The surface that this nanobody covers on its target, a MarR family transcriptional regulator from an unclassified Limnohabitans, has two neighbouring parts. One is mostly helical and rich in histidines and charged side chains. The other consists of two short strands and their connecting loop, where a tryptophan lies beside a run of small residues.

Target sequence: MHFGMVVQVAKAHGHVTRHALCEMFGLSQVESSQLIREVIQRHPELFSWDASTGAHRAELTALQKIEASLQLAPKAA

Starting nanobody: QVQLVESGGGLVQAGASLRLSCAASGSSVFDNADAMGWYRQAPGKQRELVAAIPNDIDEKNYADSVKGRFTISRDRAKNMVYLQMNSLKPEDTAVYYCNFKRYRFNVLEDSWGQGTQVTVSS

In silico complex, binder last:
Amino acid sequence: MHFGMVVQVAKAHGHVTRHALCEMFGLSQVESSQLIREVIQRHPELFSWDASTGAHRAELTALQKIEASLQLAPKAA
Amino acid sequence: QVQLVESGGGLVQAGASLRLSCAASGSSVFDNADAMGWYRQAPGKQRELVAAIPNDIDEKNYADSVKGRFTISRDRAKNMVYLQMNSLKPEDTAVYYCNFKRYRFNVLEDSWGQGTQVTVSS
């Protein structure tokens, strides 16, 4: 569930910020920061810190591979 | 609105140290920032990133030209960001700007101070 939120933001925006998680999913600032930290610690290949923009830039190709491997694509209703 | 005020600039000899301070005003400013940083602009050059610190992870970023000499830090309780500059060189001469970055609805909102002059003579 939580990984899926980060994936959805990354696919929509090309990067992730705690503010985007707050706006899209109603998480608190603290919850969003913790989620970003957890995902980056577990999957450091998926994001690069971009100091010039202040955001965690997504590696979309790596994200697509991880998503497919973990079967995070939406299931048929 | 966030207001940023830099201080600590001045004229120094090569090899000296300076500590820049950035005071941020506004409620919960650090809690609302996605990143904080220092930029500089020398005469005839583009503004360049010097150092940045993200809100979410323990990863500081420095320009290659300042690594090992400059240190960014922050004090959340005082809404202060600092740049400790050691072993200053004439090429560090520039106006230094404090920067806060925040995203709203996927739009980057930069806040800047008015800058503080650092001049390093040989």
């Amino acid at each position: 569930m939580h990984f899926g939120m980060v994936v959805q933001v990354a696919k929509a925006h090309g990067h992730v910020t705690r503010h985007a998680l707050c706006e899209m999913f109603g998480l608190s600032q603290v919850e969003s920061s913790q989620l970003i930290r957890e995902v980056i610690q577990r999957h450091p290949e998926l994001f690069s810190w971009d100091a010039s923009t202040g955001a965690h830039r997504a590696e979309l190709t790596a994200l697509q591979k991880i998503e497919a491997s973990l079967q995070l694509a939406p299931k048929a209703a | 609105q966030v207001q940023l005020v830099e201080s600590g600039g001045g004229l120094v000899q090569a090899g000296a140290s300076l500590r820049l301070s950035c005071a941020a005003s506004g409620s919960s400013v650090f809690d609302n920032a996605d990143a904080m940083g220092w930029y500089r602009q020398a005469p005839g050059k583009q503004r360049e990133l010097v150092a940045a610190i993200p809100n979410d992870i323990d990863e500081k970023n420095y320009a290659d030209s300042v690594k090992g000499r400059f240190t960014i830090s922050r004090d959340r309780a005082k809404n202060m960001v600092y740049l400790q500059m050691n072993s200053l060189k004439p090429e560090d001469t520039a106006v230094y700007y404090c920067n806060f970055k925040r995203y709203r609805f996927n739009v980057l909102e930069d806040s800047w101070g008015q800058g503080t002059q650092v001049t390093v003579s040989s």

All structures and outcomes here are computed by a predictive model, not measured. Residues are numbered sequentially along each chain, without an antibody numbering scheme. Each variant is built on and compared with the template, the best design so far, and substitutions are always in the binder.

## Variant 1: E59V

Binder E59, in CDR2, lies at the edge of target W49. Status of E59V: predicted affinity improves over the starting design, and this variant becomes the template.

V59 makes no lasting contact, although binder A35 now rests against target G54. A plausible reading is that a small nonpolar side chain is easier to accommodate near the tryptophan than a carboxylate, which needs to stay hydrated.

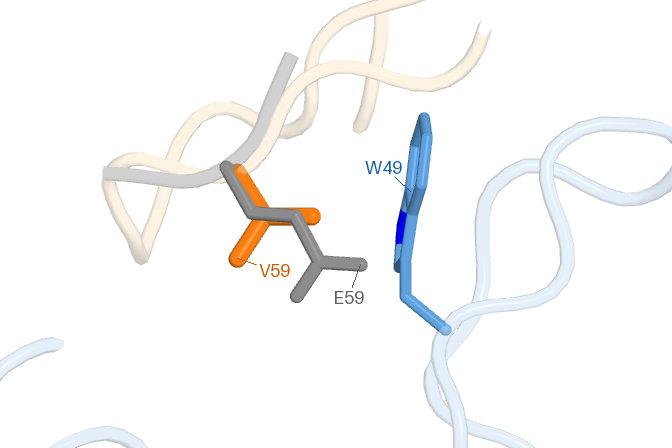
E59V beside target W49, with the old side chain in gray, the new one in orange and the target in blue. In every panel, a dashed line is a polar contact in that particular model; the text counts only contacts that most of the models share.

## Variant 2: K60T/L108F

Binder K60 in CDR2 has no regular partner, and L108 in CDR3 grazes target T53. As for K60T/L108F, predicted binding suffers greatly, and the template stays.

No reliable docking arrangement emerges, so there are no new contacts to inspect. The phenylalanine may crowd binder Y103, which already sits on target T53, but an effect of K60T cannot be excluded.

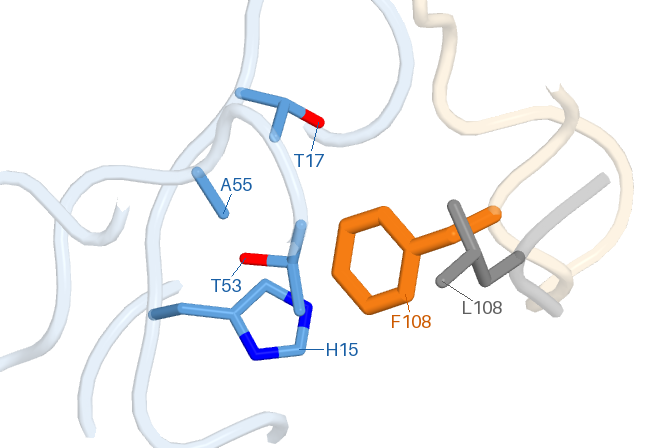
L108F with target H15, T17, T53 and A55.

## Variant 3: P54S/N106D/L108F

Binder P54 in CDR2 lies against target W49. In CDR3, N106 touches target H13 and hydrogen bonds to H15, while L108 skims target T53. Note that P54S/N106D/L108F is expected to weaken the complex, so it is set aside.

S54 still meets target W49, D106 only brushes target H13, and F108 spreads over target H15, T53 and A55. Binder Y103 loses its hydrogen bond to the target T53 backbone, and binder D56 its bond to target S33. The rings at 103 and 108 may be competing for one patch, though no substitution is isolated.

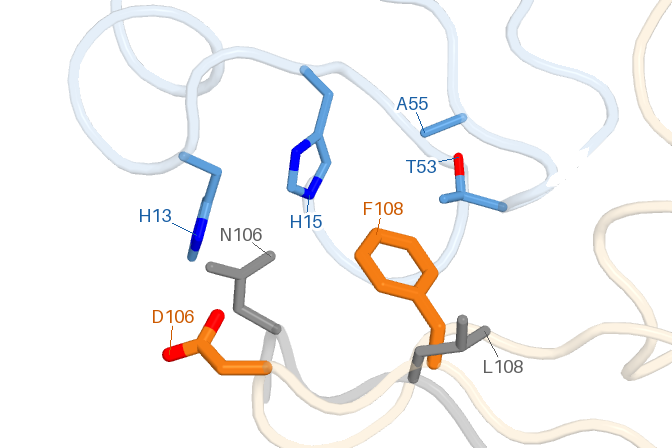
N106D and L108F with target H13, H15, T53 and A55.

## Variant 4: D31T/R102W

Binder D31 in CDR1 makes a backbone hydrogen bond to target R18, and R102 in CDR3 just reaches target H19. With D31T/R102W, predicted affinity is diminished versus the template, which is kept.

T31 preserves the backbone bond, but W102 finds no steady partner. Binder D34 and A35 lose contact with target T17 and G54, respectively, and the bond from D56 to target S33 disappears. These losses may outweigh gains such as a backbone bond from binder N32 to target R18.

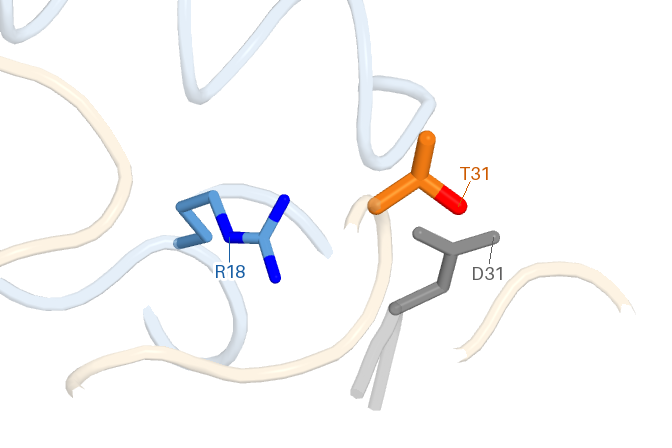
D31T beside target R18.

## Variant 5: R102V/Y103I/N106G

Binder Y103 covers target H15, T17, T53 and A55 and hydrogen bonds to the T53 backbone. R102 grazes target H19, and N106 engages target H13 and H15. On the matter of R102V/Y103I/N106G, modelled binding suffers, and the variant is dropped.

I103 reaches only target T17 and A55, G106 has no persistent contact, and V102 remains peripheral. Trimming several CDR3 side chains together probably gives up more than binder K101 and L108 recover at target S52 and T53.

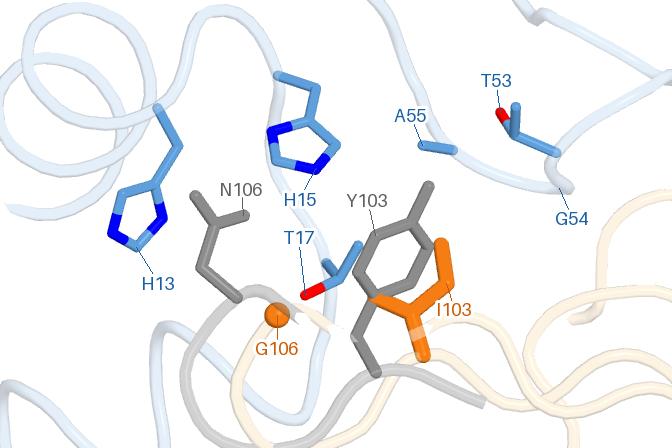
Y103I and N106G with target H13, H15, T17, T53, G54 and A55.

## Variant 6: Y103H/R104S/N106I

Binder Y103 and N106 both contact target H15, and between them R104 lightly touches target E23. Y103H/R104S/N106I is expected to weaken the complex severely, so the template stands.

The nanobody can no longer be placed with confidence. Removing the tyrosine hydroxyl, the asparagine amide and a positive charge near a glutamate may cost CDR3 too many polar interactions at once.

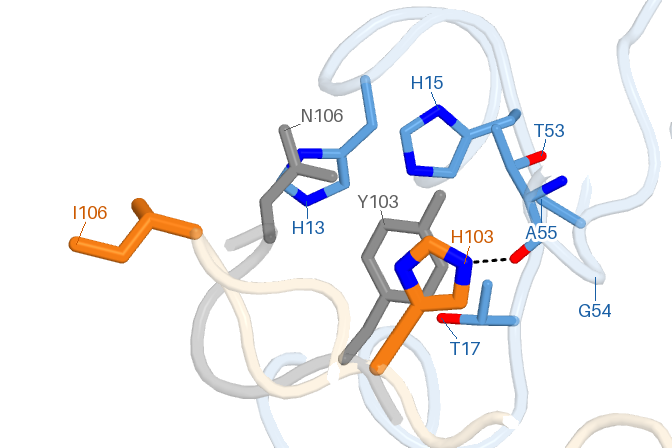
Y103H and N106I with target H13, H15, T17, T53, G54 and A55.

## Variant 7: K101R/N106T/L108I

In CDR3, K101 rests on target T53, L108 skims the same residue, and N106 hydrogen bonds to target H15. Status of K101R/N106T/L108I: predicted affinity falls far below that of the template, and nothing is carried forward.

The exchanges look conservative, yet the model finds no dependable binding geometry. Arginine has a broader head than lysine, and threonine and isoleucine branch close to the backbone, so any of them could disturb the loop's fit.

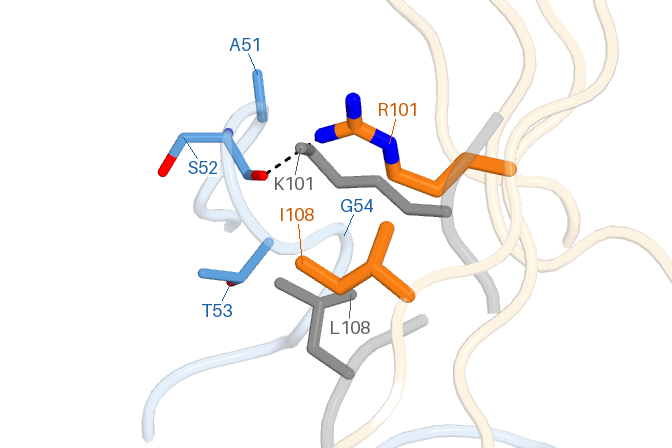
K101R and L108I with target A51, S52, T53 and G54.

## Variant 8: D31N/K101R

Binder D31 bonds through its backbone to target R18, while K101 meets target T53. For D31N/K101R, computed binding suffers heavily, leaving the template in place.

Again the docking is uncertain. Both variants containing K101R fare badly, which suggests that a guanidinium group fits poorly against this target loop. Neither tests the arginine alone, however, and losing the charge at binder position 31 may also matter.

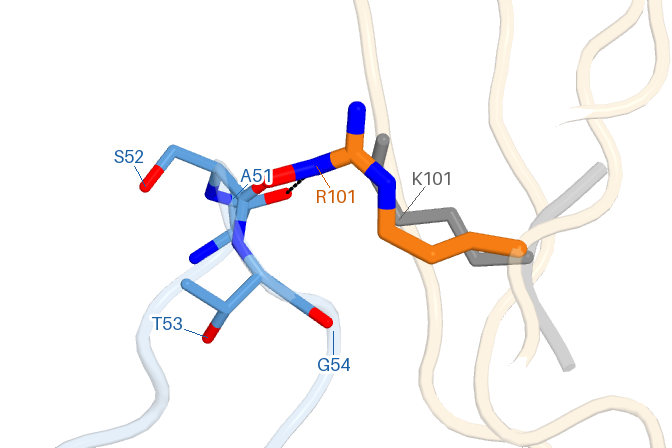
K101R with target A51, S52, T53 and G54.

## Variant 9: I53V/P54V/Y103R

In CDR2, I53 brushes target W49 and P54 sits against it, while in CDR3 Y103 spans target H15, T17, T53 and A55. Note that I53V/P54V/Y103R is expected to weaken the complex greatly, and it is discarded.

Without a trustworthy arrangement, contacts cannot explain the result. One possibility is that arginine brings a charge into a patch with no acidic partner, while the valines alter the shape of CDR2.

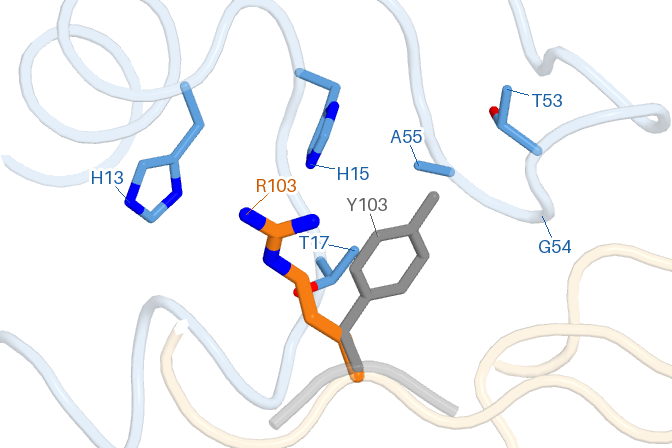
Y103R, laid onto the template's pose, with target H13, H15, T17, T53, G54 and A55.

## Variant 10: A35M/P54F/D56H

Binder A35 in CDR1 touches target W49 and G54, and P54 also meets that tryptophan. Binder D56 in CDR2 hydrogen bonds to target S33 and H56, lies against I36 and makes a backbone bond to R37. With A35M/P54F/D56H, predicted affinity is sharply diminished, and the template is retained.

No convincing complex forms in the model. Two much larger side chains may overfill the space around target W49, and histidine is unlikely to reproduce the aspartate's hydrogen bonds.

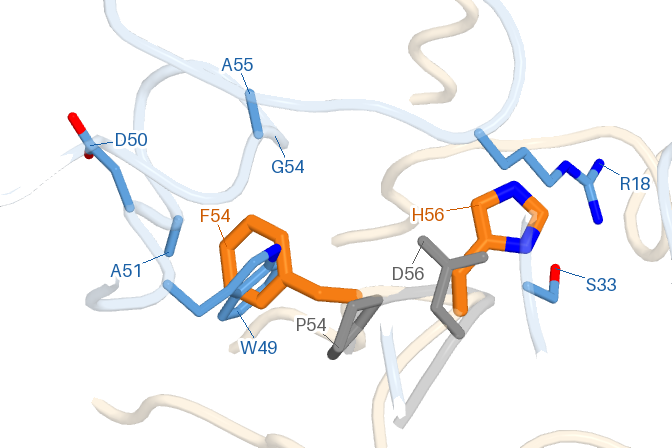
D56H and P54F, laid onto the template's pose, with target R18, S33, W49, D50, A51, G54 and A55.

## Variant 11: N55H/D56R/R104T

Binder N55 and R104 make glancing contacts with target R18 and E23, respectively, and D56 bridges target S33 and H56. On the matter of N55H/D56R/R104T, predicted binding suffers badly, so the template is unchanged.

The binder's position is unresolved. D56R is a reasonable suspect, since it puts a long, positive side chain near target R18 and R37, but its two companions could contribute.

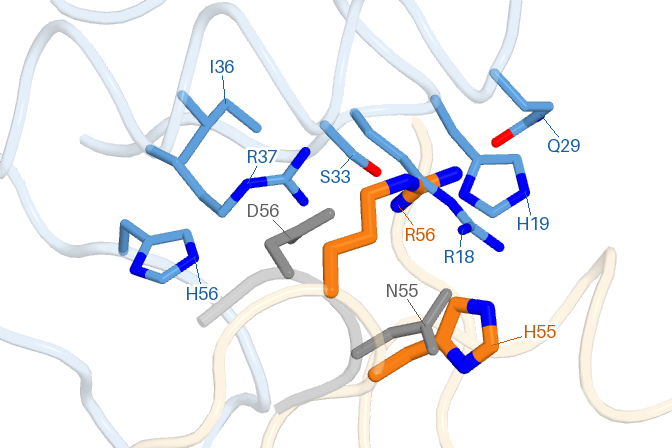
D56R and N55H, laid onto the template's pose, with target R18, H19, Q29, S33, I36, R37 and H56.

## Variant 12: P54M/Y103N

Binder P54 contacts target W49, and Y103 fills the patch between target H15 and T53. P54M/Y103N is expected to make the complex much weaker and is not adopted.

No new contacts can be assigned reliably. Methionine may be too long for the site beside the tryptophan, and asparagine too short and polar to replace the tyrosine's packing.

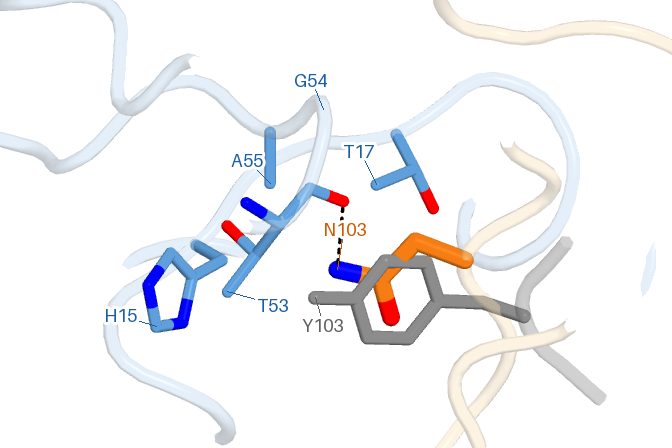
Y103N with target H15, T17, T53, G54 and A55.

## Variant 13: I57T/Y103I/L108F

Binder I57 in CDR2 lies against target R37, I40 and H56. Y103 covers target H15, T17, T53 and A55, with L108 at the margin of that patch. Status of I57T/Y103I/L108F: predicted affinity improves, and all three substitutions join E59V in the template.

I103 sits on target T17, G54 and A55, and F108 takes over target T53, while T57 only grazes the old partners of I57. Binder D56 gains a salt bridge with target R18, although binder N32 and D34 lose their bonds to target H19.

Y103I and L108F have each appeared in less favorable variants. Together they may be complementary, with the smaller residue at 103 making room for the ring at 108. The share due to I57T is unknown.

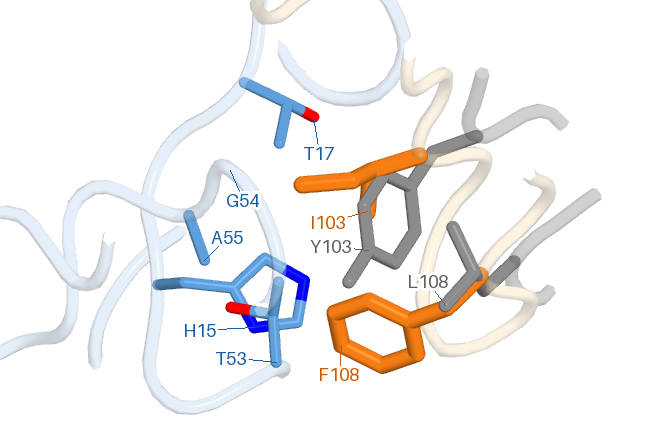
Y103I and L108F with target H15, T17, T53, G54 and A55.

## Variant 14: I103Y

This substitution restores tyrosine where binder I103 touches target T17, G54 and A55. As for I103Y, modelled binding suffers greatly, and the template keeps isoleucine.

The model no longer settles on a credible complex. Because only one residue changes, the loss belongs to the tyrosine, although earlier templates accommodate it. Crowding with binder F108 is the likely cause, consistent with variants 2 and 3, which also carry both rings.

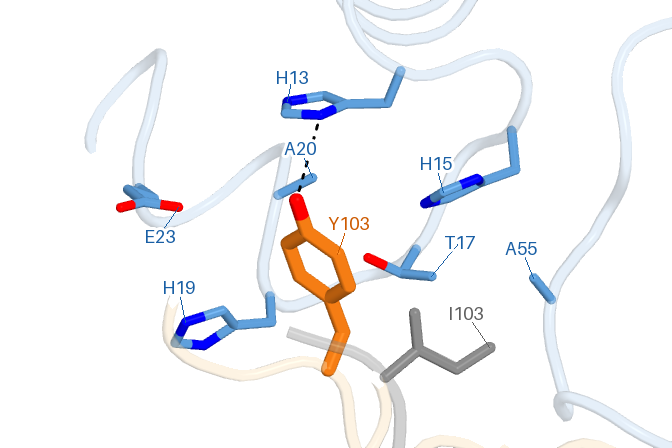
I103Y with target H13, H15, T17, H19, A20, E23 and A55.

## Variant 15: D31Y/I103S/F105Y

Binder D31 contacts target R18 and Q29, and I103 covers target T17, G54 and A55. Binder F105 in CDR3 nestles among target H13, H19, A20, E23 and M24, with a backbone bond to H15. Note that D31Y/I103S/F105Y is expected to weaken the complex severely, so the template stays.

Y31 keeps the backbone bond to target R18 but leaves Q29, and Y105 loses target M24. S103 hydrogen bonds to the target T53 backbone but gives up the isoleucine's packing. Lost nonpolar contact probably matters, though the blame cannot be apportioned.

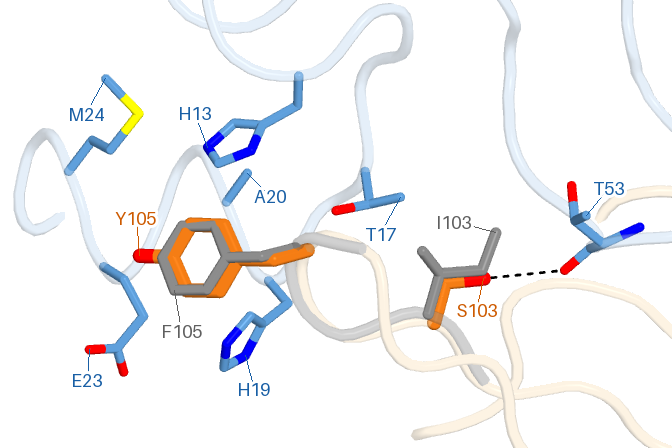
F105Y and I103S with target H13, T17, H19, A20, E23, M24 and T53.

## Variant 16: N106D

In the current template, binder N106 only skims target H13 and H15. With N106D, predicted affinity is retained at about the same level, and the template keeps asparagine.

D106 forms a hydrogen bond to target H13. Such a bond may largely replace bonds to water, which would explain why an added contact brings no clear gain.

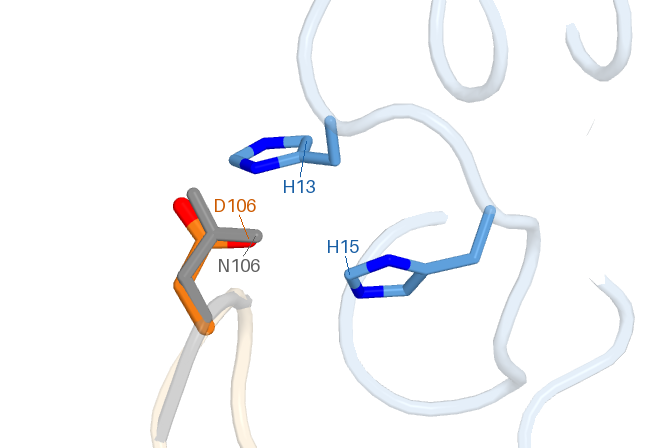
N106D with target H13 and H15.

## Variant 17: P54S/V107I

Binder P54 now lies against target W49 and H56, while V107 in CDR3 has no stable contact. On the matter of P54S/V107I, predicted binding improves, and both substitutions enter the template.

S54 stays on target W49 and adds a hydrogen bond to target H56. Binder T57 also bonds to and rests on that histidine, and V59 settles against the tryptophan. I107 still has no steady partner, so serine is the likelier contributor, though it is not isolated. In variant 3, S54 lacks this bond, suggesting that its value depends on neighbours such as T57.

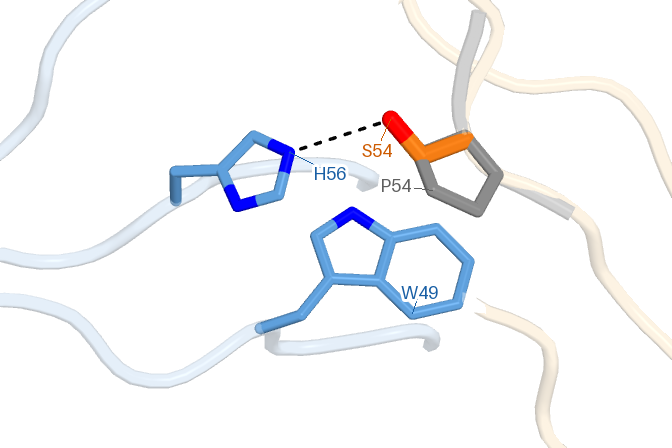
P54S with target W49 and H56.

## The resulting design

The best design overall is variant 17, which carries P54S/I57T/E59V/Y103I/V107I/L108F. It is predicted to bind far better than the starting nanobody, and its interface is modelled with confidence.

Final sequence: QVQLVESGGGLVQAGASLRLSCAASGSSVFDNADAMGWYRQAPGKQRELVAAISNDTDVKNYADSVKGRFTISRDRAKNMVYLQMNSLKPEDTAVYYCNFKRIRFNIFEDSWGQGTQVTVSS

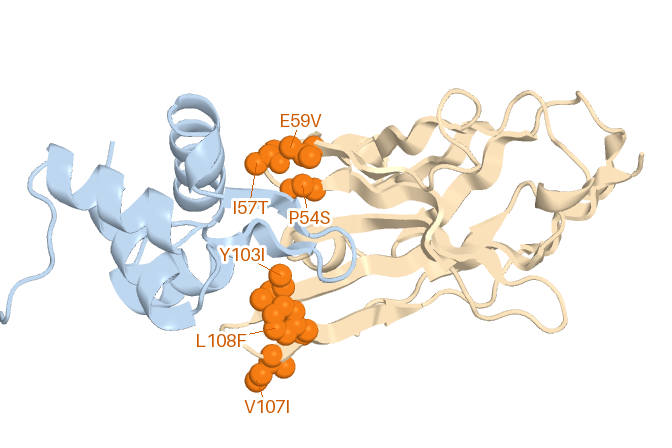
The whole final complex, with the target in pale blue, the binder in pale orange and the side chains that differ from the start as orange spheres.

In CDR2, the predictions favor compact side chains. Binder A52, S54, V59 and N61 surround target W49, while the small polar residues S54 and T57 hydrogen bond to target H56. An aspartate at binder position 56 suits target R18 and S33. CDR1 holds the same arginine through the backbone of D31 and A33.

In CDR3, they favor lysine at 101 against target S52 and T53, phenylalanine at 105 on the helical surface around target A20 and M24, and the nonpolar pair I103 and F108 across target H15, T17 and T53 to A55.

The clearest thing to avoid is tyrosine at 103 together with phenylalanine at 108. On the weaker evidence of combined substitutions, the predictions also disfavor bulky residues at 54, histidine or arginine at 56, arginine at 101, and small polar or charged side chains at 103.